# Designing a minibinder against an archaeal Holliday junction resolvase

The surface covered by this binder consisted of the exposed face of several β-strands, an adjoining loop and parts of neighbouring helices, with hydrophobic side chains in the middle and charged ones around the rim. It belonged to a Holliday junction resolvase from a Nitrososphaerales archaeon. The 82-residue binder met it with its third and fourth helices and the loop between them. All structures and binding outcomes described here were computed, with no experimental measurement behind them.

Target sequence: MVCLGSAYVRGRSAEYWVKGLLEDQGYLVIRSAASHTPIDLLAAKDGVRLAVQVKVKSRFTKEEKSELMKWAKHFEAKPILATKNRGRWVLKEVV

Starting binder sequence: SEEEFRRVSEELLAAYAPLLPPGEVAEDRRLIEGVRPSPRSARLLRVVLGFAVAFIRRKAGEAAGIQMIKDTFREAVREARQ

In silico complex, binder last:
């Protein structure tokens, strides 16, 4: 491997770790660089769009849920919350 | 294919260009010219295009969403160059 940083970059950021998990599932994934919305990752596979929020802390407030659902609707995407639970990343569609 | 990449890139720019200052559109067009066309880069840009089209259709004019689309486009270009 010529680039020593690619694996370490994934290990340095929760967003990169979750991106890899979705890519392993066949999604094309792009990190959102915007600081103005709750969406951290945009993903698509076979006509399905995901708007993903990555939470390092476990708390997910009612207000945060409302914002994620609003932005996902704007993009006609499924709102996905990624949290780390007992050492494992869990991705759930928010309802 | 290179033809698909060019088509998707132009559709993407056309989707958000009316919402940005002309100088920013020209800069984004230059960034696309620096991207090596490939099936992966075309698919990445098509993902961004799909989100942009959906957003414009449902909530045109919200500045935060327009900025997110632009920033995500630039991220896709950066990733495609790798």
């Amino acid at each position: 491997m010529v680039c020593l940083g690619s694996a370490y970059v994934r290990g340095r950021s929760a967003e990169y770790w979750v991106k890899g998990l979705l890519e392993d599932q066949g999604y094309l994934v792009i990190r959102s660089a915007a600081s103005h919305t709750p969406i951290d990752l945009l993903a698509a596979k076979d006509g399905v769009r995901l708007a993903v929020q990555v939470k390092v802390k476990s708390r997910f407030t009612k207000e945060e849920k409302s914002e994620l659902m609003k932005w996902a609707k704007h993009f006609e995407a499924k709102p996905i919350l990624a949290t780390k639970n007992r050492g494992r990343w869990v991705l759930k569609e928010v309802v | 294919s290179e033809e698909e990449f060019r088509r998707v890139s132009e559709e993407l720019l056309a989707a958000y260009a009316p919402l940005l200052p002309p100088g920013e559109v020209a800069e984004d067009r230059r960034l696309i010219e620096g991207v090596r066309p490939s099936p992966r880069s075309a698919r990445l840009l098509r993902v961004v295009l799909g989100f942009a089209v959906a957003f414009i259709r449902r909530k045109a004019g919200e500045a935060a969403g327009i900025q997110m689309i632009k920033d995500t486009f630039r991220e896709a270009v950066r990733e495609a160059r790798q």

Each mutant was built on the current lead, initially the starting binder, and compared with it. All substitutions were in the binder.

1. Met68Phe changed a helix 4 residue that lay against target Ala34, Thr37, Ile39, Leu42 and Phe75. In this variant, the binder's predicted hold on the target was about the same, and the lead stood. The ring kept most of those partners, exchanging Ala34 for Ser32, so one large hydrophobic side chain apparently served as well as another.

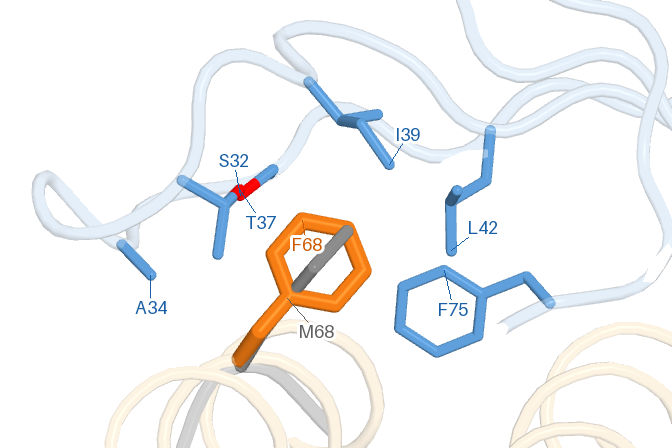
Met68Phe beside target Thr37, Ile39, Leu42 and Phe75, with the old side chain gray, the new one orange and target residues blue. Dashes in these pictures mark polar contacts in a single prediction; the description keeps to bonds found in a majority of the models.

2. Phe55Val replaced a helix 3 ring that touched target Trp71, His74 and Phe75, at a position whose backbone hydrogen-bonded to that of His74. There was reason to expect weaker binding. Valine reached only Phe75, and the hydrogen bond disappeared. It was probably too short to cover this aromatic cluster.

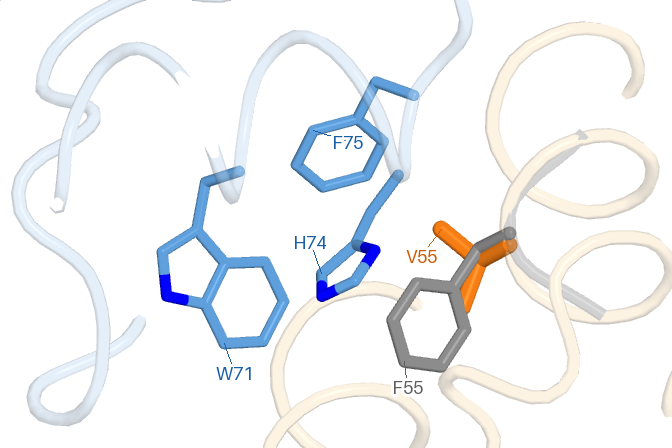
Phe55Val with target Trp71, His74 and Phe75.

3. Pro39Arg altered a helix 3 position with no steady target contact. The computed verdict was improved binding, and this mutant became the current lead. The arginine found no steady partner either. Elsewhere, binder Glu75 picked up target Arg31, while binder Phe55 lost target Trp71. These shifts did not clearly explain the gain, and an indirect effect on the helix was possible.

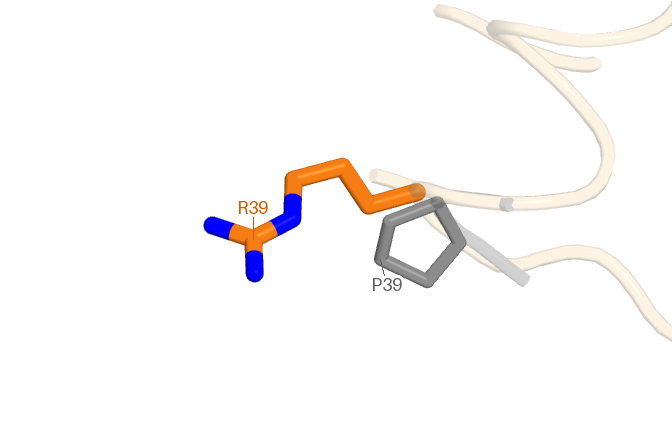
Pro39Arg, with no target residue near enough to be drawn.

4. Gly50Ala added a methyl group where helix 3 grazed target Arg49. The variant was predicted to leave the binder less able to bind. Alanine still only brushed Arg49. Some hydrophobic contacts formed elsewhere, but binder Arg58 lost target His74, and binder Glu75 lost target Ile30 and Arg31. Even a methyl group may have changed how the helices sat.

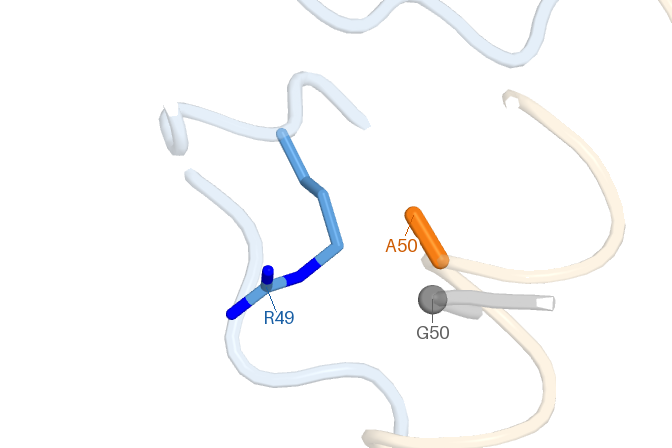
Gly50Ala beside target Arg49.

5. Arg57Gly removed a helix 3 side chain that formed a salt bridge with target Glu76 while lying near the like-charged target Arg49. Following this substitution, the modelled complex was less stable. Glycine made no steady contact. The salt bridge was probably worth more than the nearby repulsion cost, although glycine could also have loosened the helix.

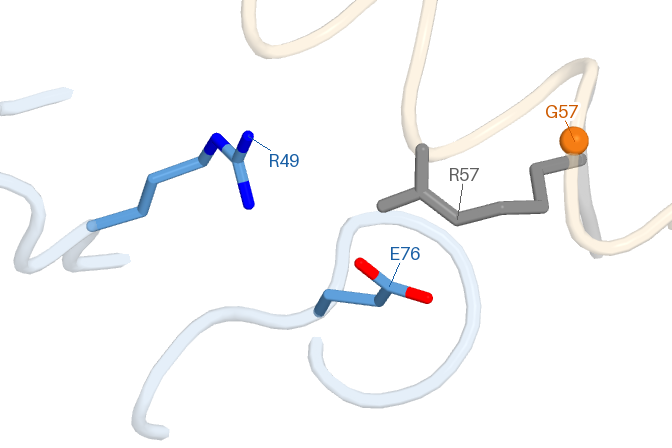
Arg57Gly with target Arg49 and Glu76.

6. Arg43Ile/Val47Ile/Arg58Phe/Glu62Gln spanned helix 3 and the following loop. Arg43 had rested on target Leu28, Val47 on Leu28, Ile30 and Ala44, and Arg58 on His74 and Glu76. Glu62 had engaged target Lys70, Trp71 and His74. In this variant, the predicted hold was far weaker. No reliable binding arrangement emerged, so the loss could not be traced to any one substitution.

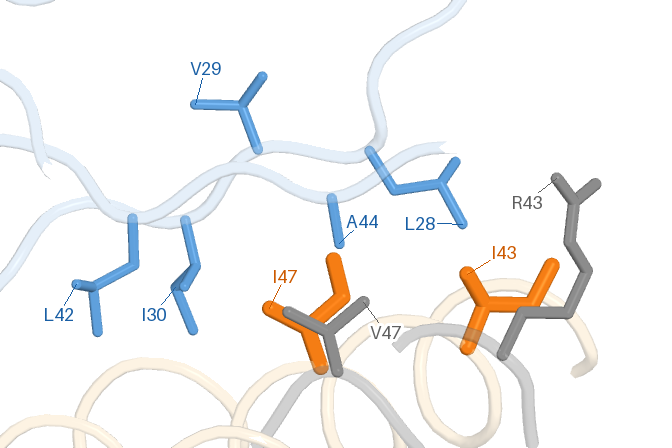
Val47Ile and Arg43Ile with target Leu28, Val29, Ile30, Leu42 and Ala44.

7. Arg57Phe put an aromatic ring in place of the arginine that paired with target Glu76. It was expected to make binding weaker. The ring only skimmed Glu76, and binder Val47 lost target Ile30. Since neither glycine nor phenylalanine could stand in for arginine, the position seemed to need positive charge more than bulk.

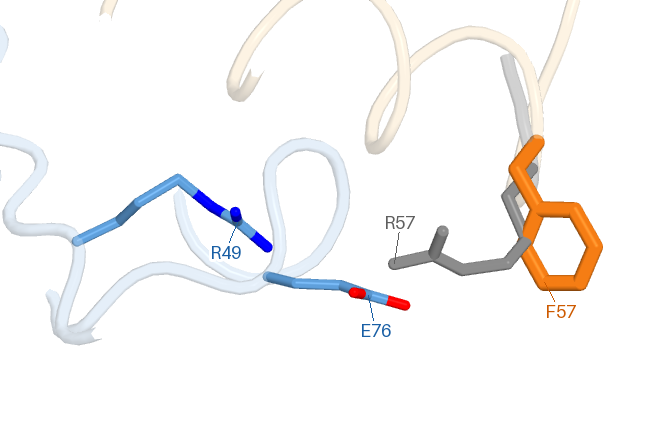
Arg57Phe with target Arg49 and Glu76.

8. Val47Asp introduced a charge where helix 3 met target Leu28, Ile30 and Ala44. The computed verdict was greatly reduced binding, and the binder could no longer be placed with confidence. Burying a carboxylate against these nonpolar side chains would strip away its water without supplying a partner, which was the likely cause.

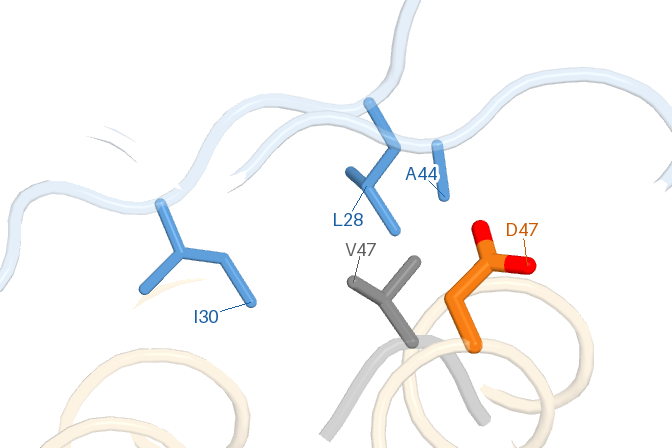
Val47Asp with target Leu28, Ile30 and Ala44.

9. Leu44Ile/Ala54Arg/Phe55Ile/Ile69Tyr changed residues on both interface helices. Leu44 had grazed target Leu28 and Ile30, Ala54 had touched Phe75 and Glu76, Phe55 had covered His74 and Phe75, and Ile69 had met Phe75. The mutant was predicted to be much less able to bind. Arg54 gained a salt bridge to target Glu76 but pressed against the positive Arg49. Ile55 exchanged target His74 for Trp71, Tyr69 had no steady partner, and binder Glu62 lost its salt bridge to target Lys70. Several of these changes could have contributed.

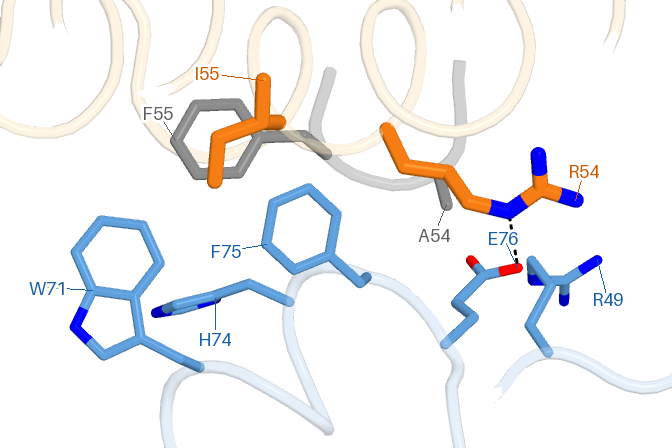
Ala54Arg and Phe55Ile with target Arg49, Trp71, His74, Phe75 and Glu76.

10. Ala54Tyr enlarged the small helix 3 residue facing target Phe75 and Glu76. Following the substitution, the modelled complex was far less stable. Tyrosine kept both contacts and added target Arg49, but binder Arg57 lost its salt bridge to Glu76. The ring probably crowded a site suited to a small side chain, gaining contact at a neighbour's expense.

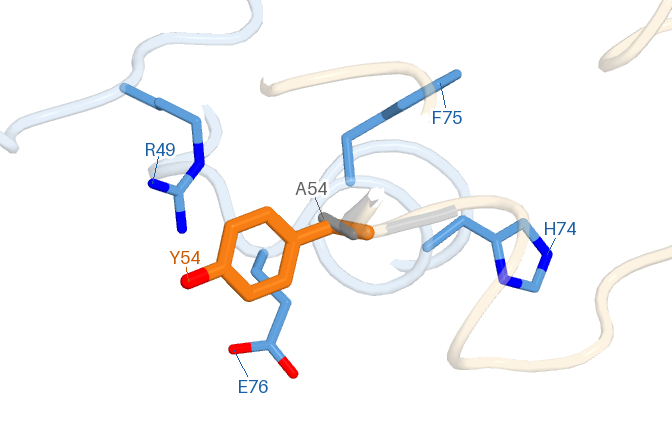
Ala54Tyr with target Arg49, His74, Phe75 and Glu76.

11. Ala76Pro changed a helix 4 residue that rested on target Ile30. In this variant, the predicted hold was much weaker. Proline made no steady contact, and the adjacent binder Glu75 lost target Ile30 and Arg31. Proline lacks the amide hydrogen needed for helical hydrogen bonding, so it probably distorted this stretch.

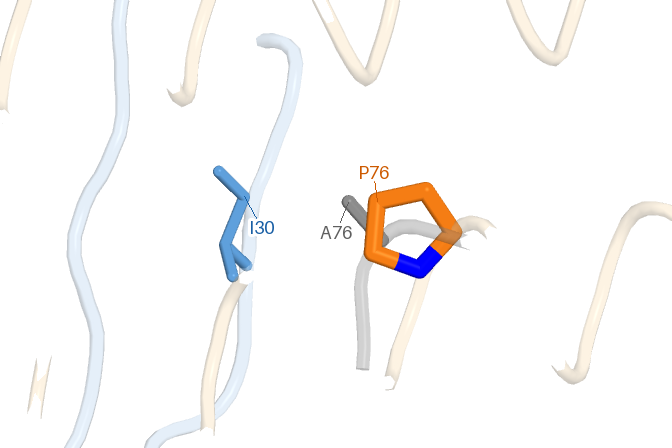
Ala76Pro beside target Ile30.

12. Thr72Ala trimmed a helix 4 side chain lying against target Ile30 and Leu42. There was reason to expect stronger binding, and the mutant became the current lead, retaining Arg39. Alanine only lightly touched target Ile30, Arg31 and Leu42, while binder Ala64 gained target His36. Removing a hydroxyl from a nonpolar patch may have helped, as may alanine's greater preference for helices.

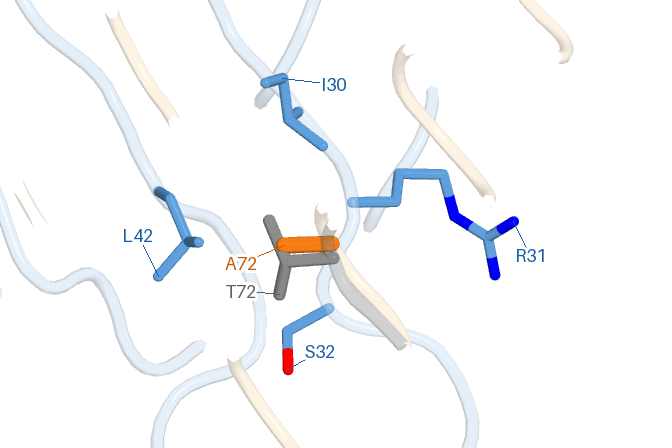
Thr72Ala with target Ile30, Arg31, Ser32 and Leu42.

13. Val48Ile/Arg58Met/Glu62Lys/Glu79Arg mostly altered charges. Val48 had brushed target Ile30, and Arg58 had lain along Lys73, His74 and Glu76. Glu62 and Glu79 had formed salt bridges with target Lys70 and Lys19, respectively. The computed verdict was reduced binding. Ile48 settled on target Ile30 and Met58 kept the arginine's packing partners, but Lys62 now faced the like-charged Lys70, and Arg79 had no steady contact. The charge reversals were plausible causes, though neither was tested alone.

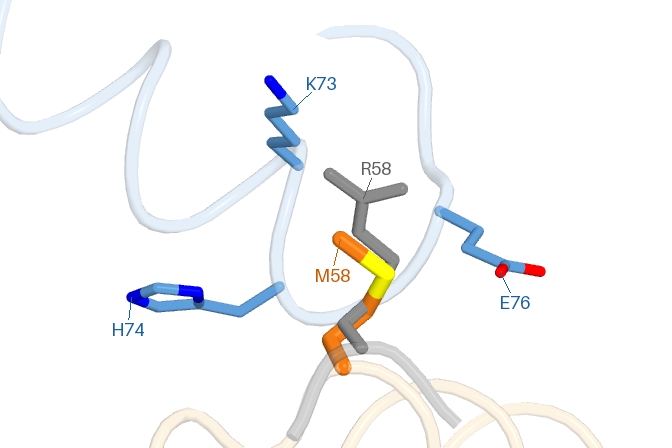
Arg58Met with target Lys73, His74 and Glu76.

14. Met68Ala/Ile69Leu/Glu75Asp/Glu79Gln reworked helix 4. Met68 had touched target Ser32, Thr37, Ile39, Leu42 and Phe75, Ile69 had met Phe75, Glu75 had lain on Ile30 and Arg31, and Glu79 had paired with Lys19. The mutant was predicted to be better able to bind, and all four substitutions passed into the current lead. Ala68 made only glancing contact, while Leu69 stayed on target Phe75. Asp75 and Gln79 formed hydrogen bonds to the target backbone at Arg31 and Val29, respectively. Smaller side chains may have let the helix settle against this strand, but no substitution could be credited individually.

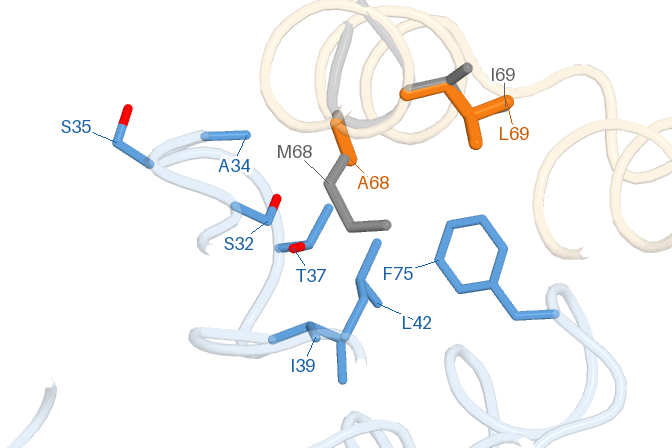
Met68Ala and Ile69Leu with target Ser32, Thr37, Ile39, Leu42 and Phe75.

15. Arg43Met/Leu44Tyr/Phe51Trp/Glu62Asp returned to helix 3 and the loop. Arg43 and, lightly, Leu44 had touched target Leu28. Phe51 had sat among target Leu42, Ala43, Arg49 and Phe75, and Glu62 had engaged Lys70 and Trp71. Following these substitutions, the modelled complex was far less stable. Met43 and Tyr44 both met target Leu28, but Trp51 lost Ala43 and Arg49, and Asp62 lost the Lys70 salt bridge. An oversized ring, a shortened acid or both may have been responsible.

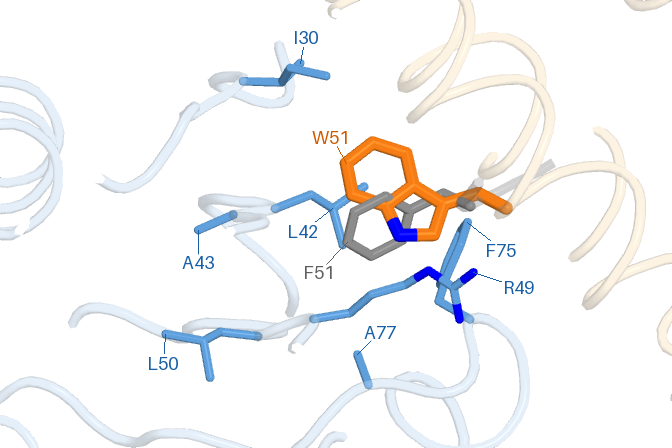
Phe51Trp with target Leu42, Ala43, Arg49 and Phe75.

16. Phe51Asp exchanged the ring lying among target Leu42, Ala43, Arg49 and Phe75 for a short acid. In this variant, the predicted hold was far weaker, and no dependable complex was obtained. Despite the nearby Arg49, this site apparently needed a hydrophobic side chain to cover Leu42 and Phe75.

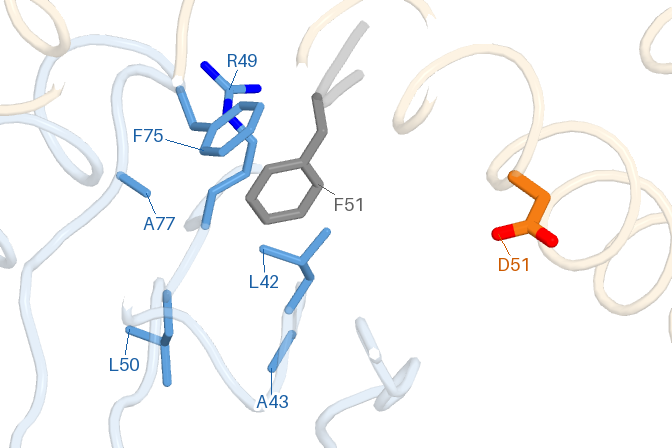
Phe51Asp laid onto the earlier design's pose, with target Leu42, Ala43, Arg49 and Phe75.

17. Arg58Glu/Ala60Arg/Glu62Arg/Asp75Phe changed residues on either side of the interface. Arg58 had lain along target Lys73, His74 and Glu76, Ala60 had touched His74, Glu62 had paired with Lys70, and Asp75 had bonded to the Arg31 backbone. Binding was expected to be much weaker. The binder's position became uncertain, leaving no contacts to interpret. Arg62 could have repelled target Lys70, and the Phe75 side chain introduced into the binder could not make aspartate's hydrogen bond, but neither effect was isolated.

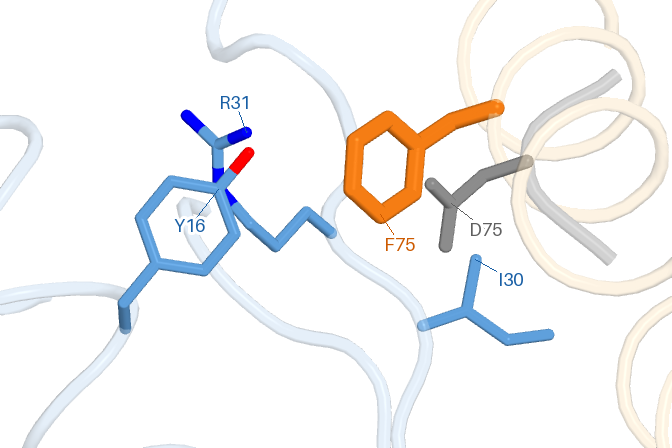
Asp75Phe with target Tyr16, Ile30 and Arg31.

18. Ala54Gln/Phe55Leu/Glu62Arg/Leu69Ala centred on the target's aromatic cluster. Ala54, Phe55 and Leu69 had all touched target Phe75, while Glu62 had engaged Trp71 and Lys70. The computed verdict was sharply reduced binding, without a trustworthy placement of the binder. Disturbed packing around target Phe75 and the reversed charge near Lys70 were both possible explanations.

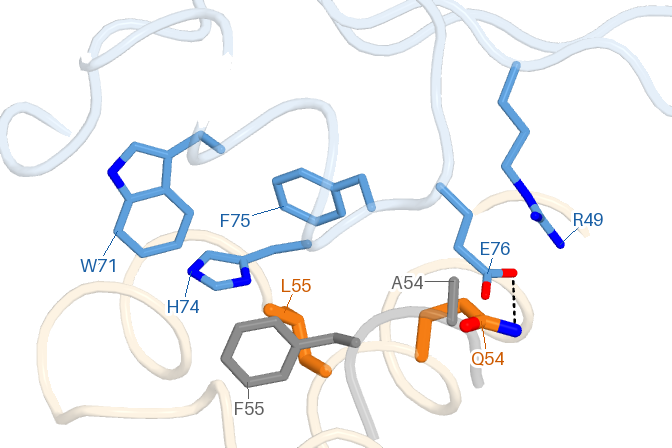
Ala54Gln and Phe55Leu with target Arg49, Trp71, His74, Phe75 and Glu76.

19. Ala68Met/Leu69Ile/Asp75Glu/Gln79Arg restored three starting residues in helix 4 and added an arginine. Ala68 had grazed target Ser32, Thr37 and Phe75, Leu69 had touched Phe75, and Asp75 and Gln79 had bonded to the target backbone. The mutant was predicted to be far less able to bind. Met68 regained broad packing and Ile69 kept target Phe75, but binder Glu75 lost the bond to target Arg31. Arg79 kept the bond to target Val29 while approaching the like-charged Lys19. The lost bond and added repulsion may have outweighed the extra packing.

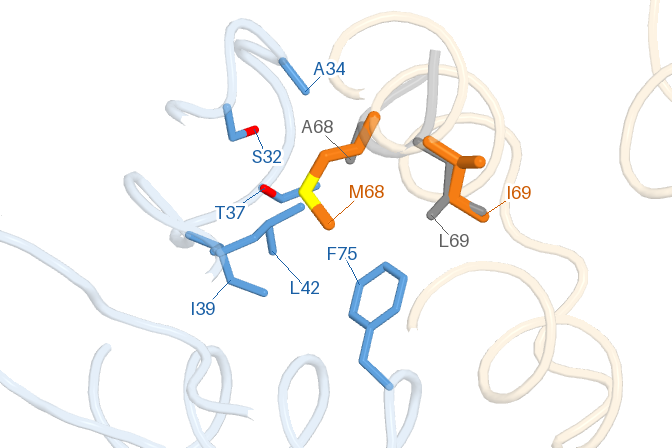
Ala68Met and Leu69Ile with target Ser32, Ala34, Thr37, Ile39, Leu42 and Phe75.

The best design was mutant 14, carrying Pro39Arg/Met68Ala/Ile69Leu/Thr72Ala/Glu75Asp/Glu79Gln. It was predicted to bind far better than the starting binder, and its interface was modelled with confidence.

Final binder sequence: SEEEFRRVSEELLAAYAPLLPPGEVAEDRRLIEGVRPSRRSARLLRVVLGFAVAFIRRKAGEAAGIQALKDAFRDAVRQARQ

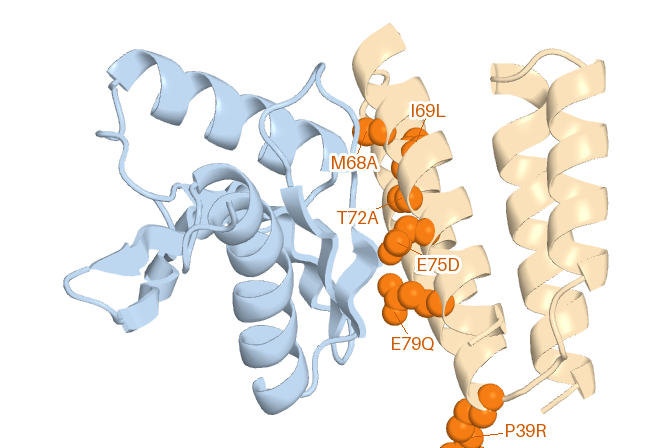
The whole final complex, with the target pale blue, the binder pale orange and side chains that differ from the start as orange spheres.

For this target, the predictions favored a hydrophobic face on helix 3: Val47 against target Leu28, Ile30 and Ala44, Phe51 against Leu42 and Phe75, and Phe55 against His74 and Phe75. Between these, binder positions 50 and 54 did best as glycine and alanine. At the rim, they favored binder Arg57 opposite target Glu76 and, on evidence from combined substitutions only, binder Glu62 opposite target Lys70. Arginine was preferred to proline at binder position 39, for reasons that remained unclear.

On helix 4, the predictions favored alanine at 72 and, as a group, Ala68, Leu69, Asp75 and Gln79, with leucine on target Phe75 and the polar pair bonding to the target backbone. They argued against acids at binder positions 47 and 51, bulk at 54, a short side chain at 55, proline at 76 and, less certainly, positive charges facing target Lys19 or Lys70.